# Side-chain swaps in a nanobody against a bacterial PIN-domain protein

The starting design is a nanobody (VHH) modelled against a bacterial PIN-domain protein, a predicted nucleic acid-binding protein. It sits across the target's last helix and the neighbouring loops, where the two ends of the chain lie close together.

Target sequence: MKVLCDTNVLLDLFLEREPFFENSSQVVGLAEQGKIDGWICGTTVTTIFYLLEKALSRTEAEKNVGKLLKIYHVANVNRVILEGALTNGFRDYEDGVLYQSAIHANLEAIITRNQKDFTKSTLPVYSPSEFLHATDVL

Starting design: QLQLVESGGGLVQAGGSMRLSCAASGTGNIFVTGWHRQAPGKQRELVAKIIGGATIYDDSVKGRFTISRDNTKNTVYLQMNSLKVEDTAVYYCAALPIGPILELYWGQGTQVTVSS

Backbone model:
Amino acid sequence: MKVLCDTNVLLDLFLEREPFFENSSQVVGLAEQGKIDGWICGTTVTTIFYLLEKALSRTEAEKNVGKLLKIYHVANVNRVILEGALTNGFRDYEDGVLYQSAIHANLEAIITRNQKDFTKSTLPVYSPSEFLHATDVL
Amino acid sequence: QLQLVESGGGLVQAGGSMRLSCAASGTGNIFVTGWHRQAPGKQRELVAKIIGGATIYDDSVKGRFTISRDNTKNTVYLQMNSLKVEDTAVYYCAALPIGPILELYWGQGTQVTVSS
């Protein structure tokens, strides 16, 4: 399954943000093990680098972004995607860009802890906890 | 809407082999699929599942059971070898399709009885 991972899910992992850290770690683990085909938006990569450099260090930002790029495919961000995000009805422009990049990459679902921010999505939107629970129960 | 139909159960002697089949109809893409079993007076337990391209087995069946999937027939199989009396249970097919909500679907189950 081709799945886009939201920026906050990855930040919860790298910054060890409770109570989300454990679930985010397990979702990234599924991508690393090849149990899901994990994708991230191109803007997610730059945002994570900036925030990790600011919160931790440049060395930690380089280390963690390097790991991220080994695990995840990167969905392109081009003019069509950026323009589409201006009109797709998303409240947050960055979320609109993430969604447009997922659509243009033919992805199948989005994982985010803020499902309410993705109500305009035509793709299934799952929280980390409900995704893991469903996969663990089966 | 997804419908799951198990087949291939029955009576078998200990040490024997049996193959269960589960045909899926009325679905798009299935993300996770597998087999569970429920012995009399016990809780339903995982036997084997396929998630993405990976297979996961309960420790009690590793090396004896093999799960496989044929996407062209939309069918999942459980090959059970070296059967033991403790493998006696109702075997349930399960599937988790990609969809607006994560909803788990179950078959009606098929009885497997292993006699000694």

Residues are numbered sequentially along each chain, not by an antibody scheme. The binder's Phe31 and Leu102 cover a largely nonpolar patch around target Phe131, while its Val32, His36, Lys49 and Leu104 surround the target's terminal Leu138. All structures and binding outcomes described here come from computation, and none has been measured. Each variant is made from and compared with the working design, the best so far, which at first is the starting design.

(1) The swap is threonine in place of Ile56, a CDR2 residue that only grazes target Lys35. Predicted affinity is lower, and Ile56 stays. The variant cannot be placed reliably on the target, and so marginal an original contact does not explain the loss.

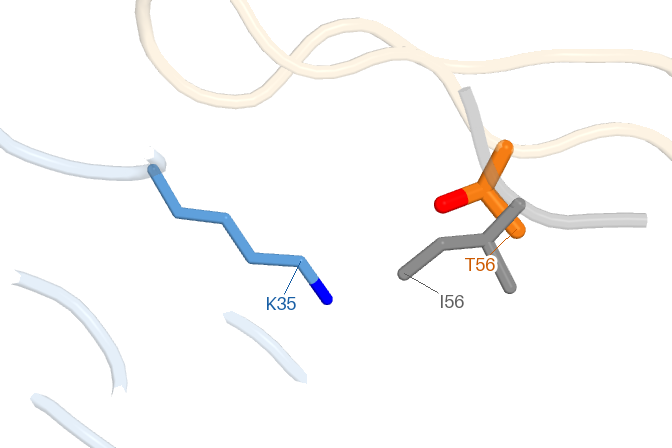
Threonine in place of binder Ile56 near target Lys35, with the old side chain in gray, the new one in orange and the target in blue. Dashes in these pictures mark polar contacts in a single prediction; the text goes by what most predictions agree on, which may be fewer bonds.

(2) In CDR3, leucine goes in place of Ile98, which rests against target Met1 and Glu108. The modelled interaction gets weaker, so the swap is dropped. No dependable model of the complex emerges. Since the two side chains are equal in size, the position of the branch may matter here.

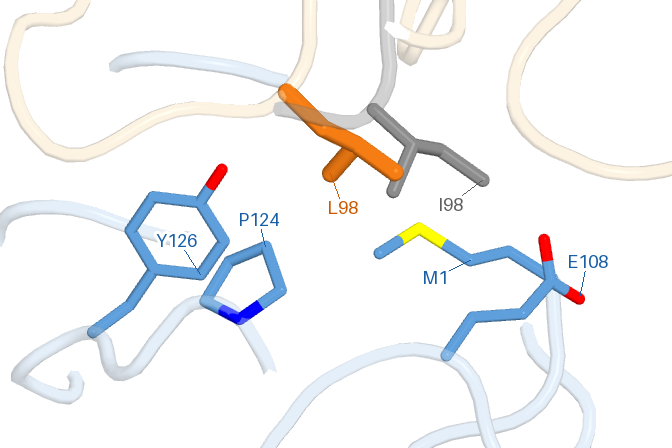
Leucine in place of binder Ile98, with target Met1, Glu108, Pro124 and Tyr126.

(3) This variant has valine in place of Leu102, the CDR3 residue lying across target Tyr126, Glu130, Phe131 and Ala134. The result is a predicted loss, and leucine is retained. The new contacts are uncertain, but valine is shorter and probably cannot span the patch between loop and helix.

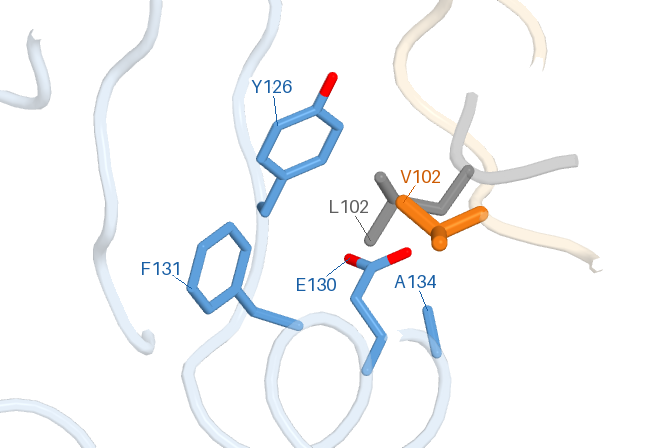
Valine in place of binder Leu102, overlaid on the earlier design's pose beside target Tyr126, Glu130, Phe131 and Ala134.

(4) Alanine in place of Ile98 changes the CDR3 side chain that meets target Met1 and Glu108. Predicted affinity falls, leaving the working design as it was. How the variant sits is unresolved, though a lone methyl group would plausibly give up much of the nonpolar contact that isoleucine makes.

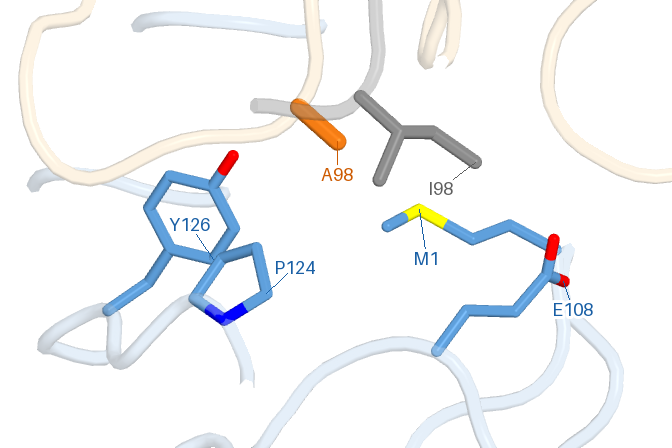
Alanine in place of binder Ile98, with target Met1, Glu108, Pro124 and Tyr126.

(5) In CDR2, valine goes in place of Ala54, which scarcely reaches target Lys35. The modelled interaction gets stronger, and Val54 enters the working design. Valine now lies against Lys35. Lysine has a long hydrocarbon stem beneath its charged tip, and covering that stem is a likely source of the gain.

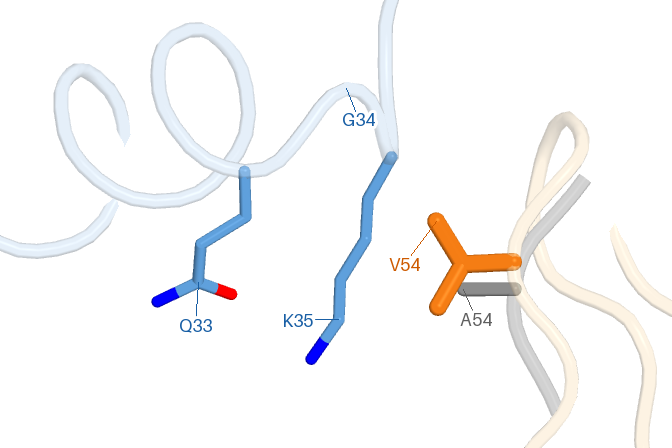
Valine in place of binder Ala54, with target Gln33, Gly34 and Lys35.

(6) The swap is isoleucine in place of Val32, a CDR1 residue in contact with target Leu138. Predicted affinity is higher, and Ile32 is carried forward with Val54. It keeps the Leu138 contact and also reaches target Thr135, suggesting that the added carbon fills spare room at the end of the helix.

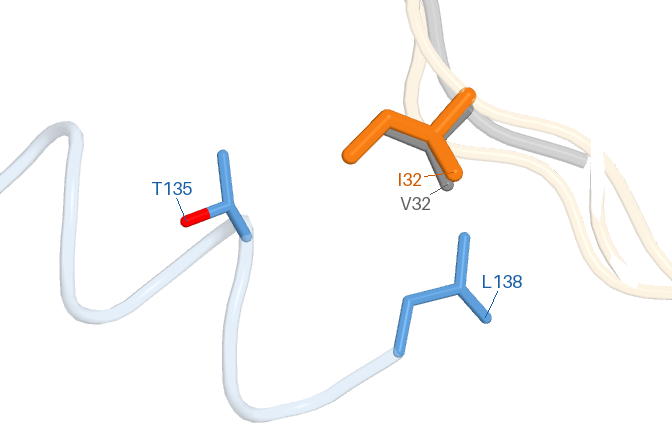
Isoleucine in place of binder Val32, with target Thr135 and Leu138.

(7) Tyrosine in place of Phe31 adds a hydroxyl to the CDR1 ring seated among target Met1, Ile36, Phe131 and Thr135. A large predicted loss follows, and phenylalanine stays. The variant has no trustworthy placement. In this mostly nonpolar pocket, the hydroxyl may lack either room or a hydrogen-bond partner to repay the cost of burying it.

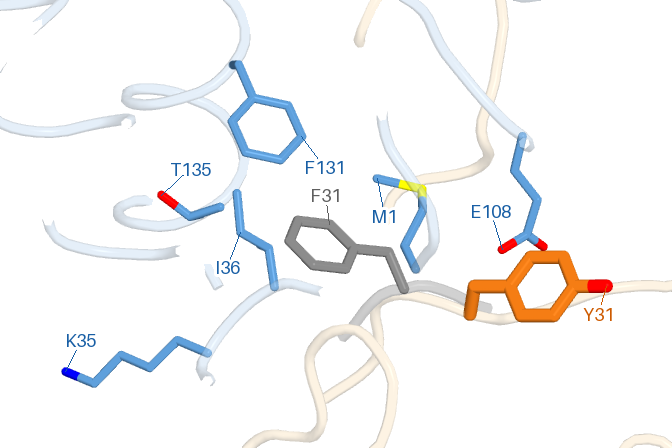
Tyrosine in place of binder Phe31, with target residues including Met1, Ile36, Phe131 and Thr135.

(8) At the base of CDR3, valine goes in place of Ala94, which lightly brushes target Leu138. The modelled interaction gets much weaker, and the swap is discarded. Valine does make fuller contact with Leu138, so the contacts do not account for the result. One possibility is that the branched side chain crowds its neighbours within the binder.

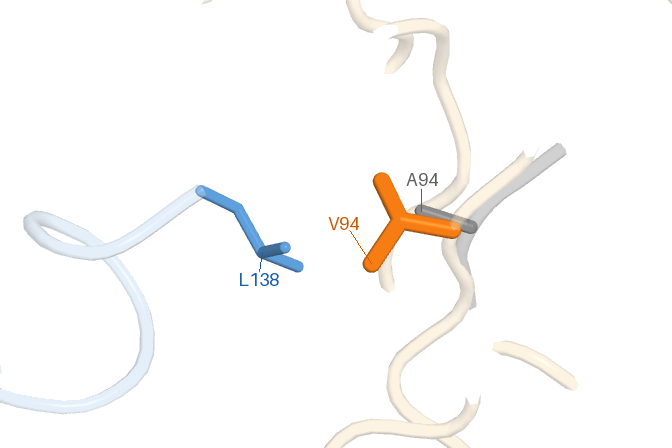
Valine in place of binder Ala94, with target Leu138.

(9) This variant has aspartate in place of Gly52, a CDR2 residue just within reach of target Lys35. Predicted affinity is far lower, so glycine remains. Aspartate forms a hydrogen bond to the backbone of target Met1, but binder Ile98 loses its contact with target Glu108. Fitting a charged group where there was no side chain may shift the binder or strain the loop, at a cost greater than the new bond returns.

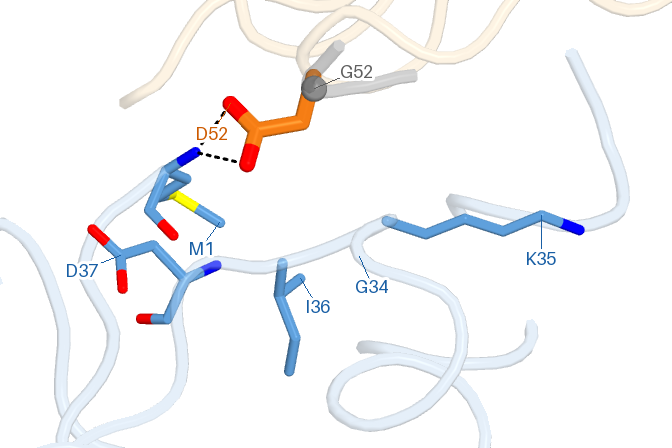
Aspartate in place of binder Gly52, with target Met1, Gly34, Lys35, Ile36 and Asp37.

(10) Tryptophan in place of Ile98 brings an aromatic side chain to the CDR3 position touching target Met1 and Glu108. The predicted loss is large, and Ile98 is kept. The binding geometry is uncertain, but the indole ring is probably too bulky. Together with the leucine and alanine variants, this suggests a site sensitive to both size and shape.

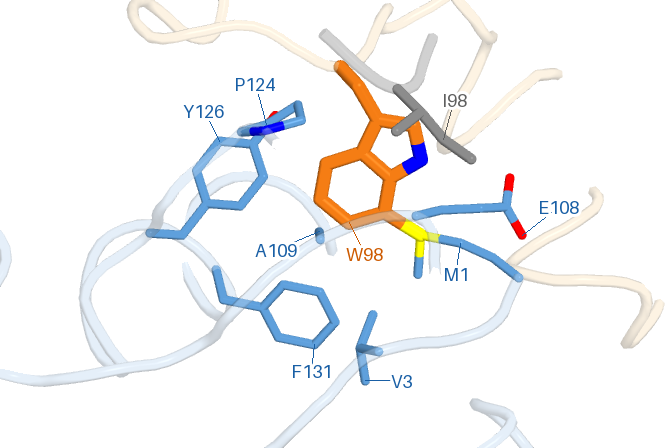
Tryptophan in place of binder Ile98, with target residues including Met1, Glu108, Tyr126 and Phe131.

(11) The swap is asparagine in place of Leu96, a CDR3 residue that leans on Ala134 in the target's last helix. The modelled interaction becomes far weaker, and the working design is unchanged. No reliable arrangement is found for the complex. Asparagine is near leucine in size, so the likely problem is a polar amide facing a methyl group that cannot hydrogen-bond with it.

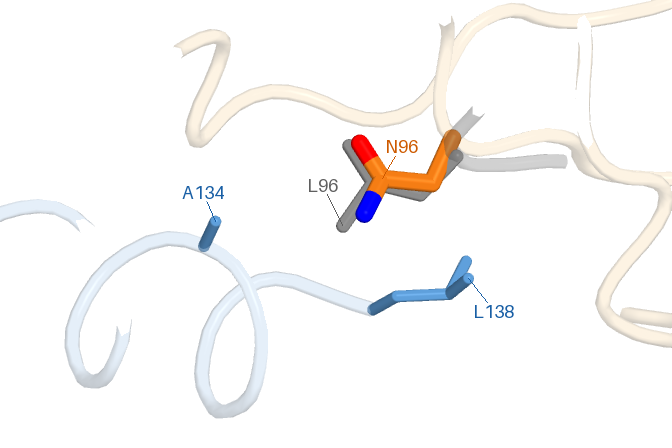
Asparagine in place of binder Leu96, overlaid on the earlier design's pose beside target Ala134 and Leu138.

(12) Near the end of CDR3, valine goes in place of Leu104, which contacts target Leu138. This gives a predicted gain, and Val104 joins Ile32 and Val54 in the working design. Valine touches the same target residue, so the contacts leave the gain unexplained. A more compact side chain may simply fit more easily beside the target's terminus.

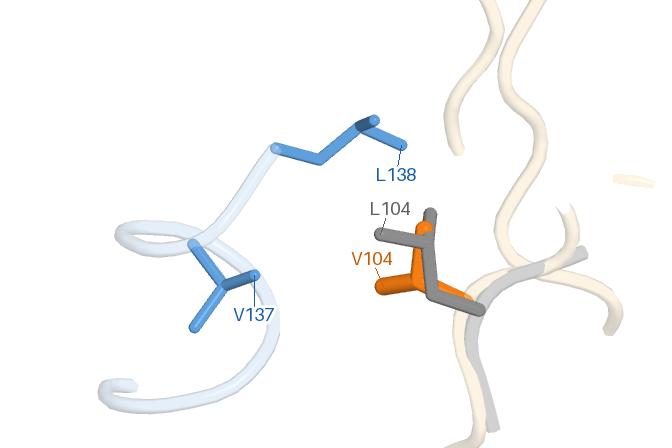
Valine in place of binder Leu104, with target Val137 and Leu138.

(13) This variant has isoleucine in place of Pro100, a CDR3 residue that skims target Pro124 and Tyr126. Predicted affinity drops sharply, and proline is retained. The variant's contacts cannot be assigned with confidence. Because proline restricts the backbone, its role may be to hold the loop so that binder Ile98, Gly99 and Leu102 meet the target.

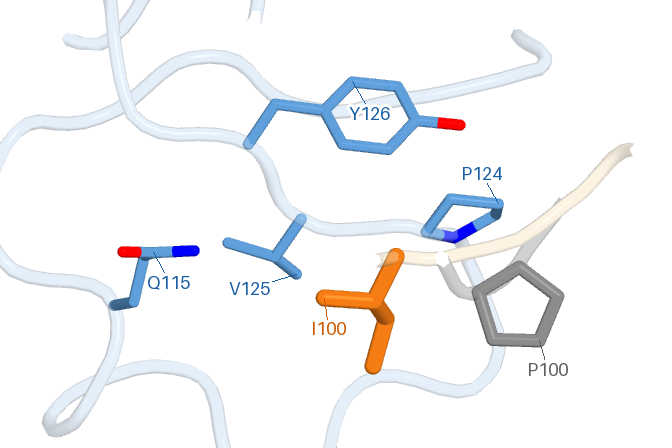
Isoleucine in place of binder Pro100, overlaid on the earlier design's pose beside target Gln115, Pro124, Val125 and Tyr126.

(14) Asparagine in place of Leu102 alters the CDR3 contact with target Tyr126, Glu130, Phe131 and Ala134. The outcome is a large predicted loss, so Leu102 stays. The variant does not settle convincingly on the target. Asparagine is shorter in nonpolar reach than leucine, as valine is, and its amide is costly to bury, which points to a need for a longer hydrophobic side chain here.

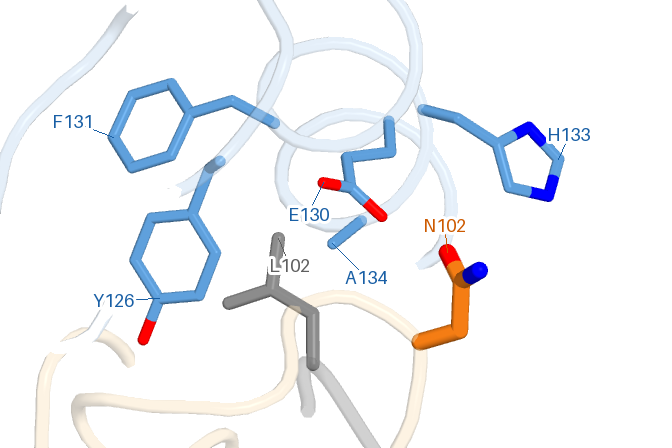
Asparagine in place of binder Leu102, overlaid on the earlier design's pose beside target Tyr126, Glu130, Phe131, His133 and Ala134.

(15) In CDR3, isoleucine goes in place of Leu96, which rests on target Ala134. Predicted affinity rises, and Ile96 becomes part of the working design. Isoleucine keeps Ala134 and extends to target Leu138. Binder Ala94 also closes in on Leu138, while binder Val104 loses contact with it. The changed branching appears to reorganize the packing around the target's terminus into a better overall fit.

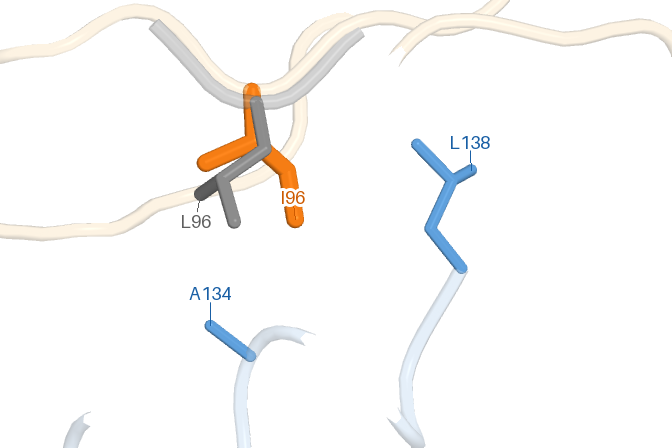
Isoleucine in place of binder Leu96, with target Ala134 and Leu138.

(16) The swap is arginine in place of Ile96, which now bridges target Ala134 and Leu138. The modelled interaction gets much weaker, and isoleucine is kept. The position of this variant on the target is uncertain. A long, charged side chain probably suits this nonpolar surface poorly, in line with the asparagine variant at the same position.

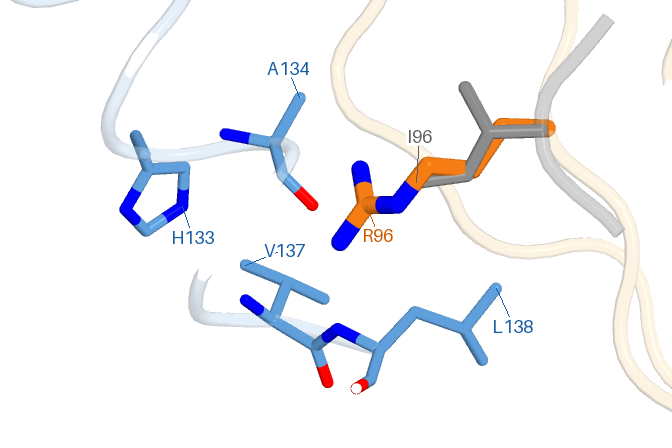
Arginine in place of binder Ile96, overlaid on the earlier design's pose beside target His133, Ala134, Val137 and Leu138.

The best design of the series is variant 15, which differs from the start by Ile32, Val54, Ile96 and Val104. Its predicted affinity is far higher than that of the starting design, and its interface is modelled with confidence.

Final design: QLQLVESGGGLVQAGGSMRLSCAASGTGNIFITGWHRQAPGKQRELVAKIIGGVTIYDDSVKGRFTISRDNTKNTVYLQMNSLKVEDTAVYYCAAIPIGPILEVYWGQGTQVTVSS

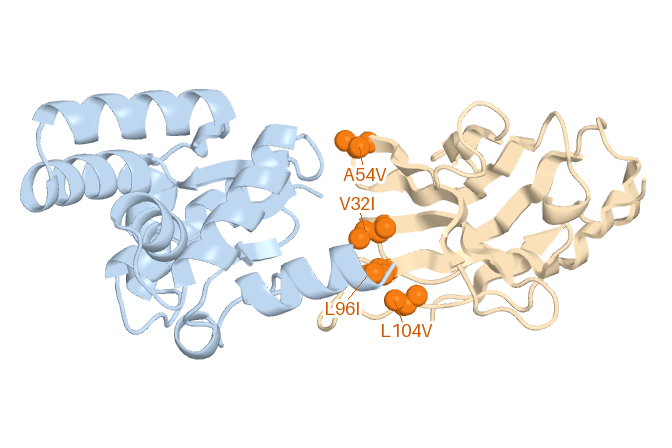
The whole final complex, with the target in pale blue, the binder in pale orange and the side chains that differ from the start as orange spheres.

Against this target, the predictions favor closely fitted nonpolar side chains over the last helix and both chain ends. Binder position 31 is better served by phenylalanine than tyrosine in the pocket formed by target Met1, Ile36, Phe131 and Thr135. Position 102 favors leucine across target Tyr126, Phe131 and Ala134, and position 98 favors isoleucine against target Met1 and Glu108. Around the target's last residues, the preferred side chains are branched and aliphatic: isoleucine at binder positions 32 and 96, both touching Leu138, and valine at 104, which in the final design meets Val137. Valine at binder position 54 adds contact with target Lys35.

Hydrogen bonds from binder Asn29 to target Glu108, from binder Lys49 to the backbone of target Thr135 and Leu138, and from the backbone of binder Gly99 to target Tyr126 appear in both the starting and final designs, although no swap tests them directly. The predictions argue against polar or charged side chains at binder positions 96 and 102, and for keeping the binder's Gly52, Ile56, Ala94 and Pro100 even though they make little contact at the start. An added contact does not ensure a predicted gain, and every favored swap here is a small adjustment in the size or branching of a side chain that is already nonpolar.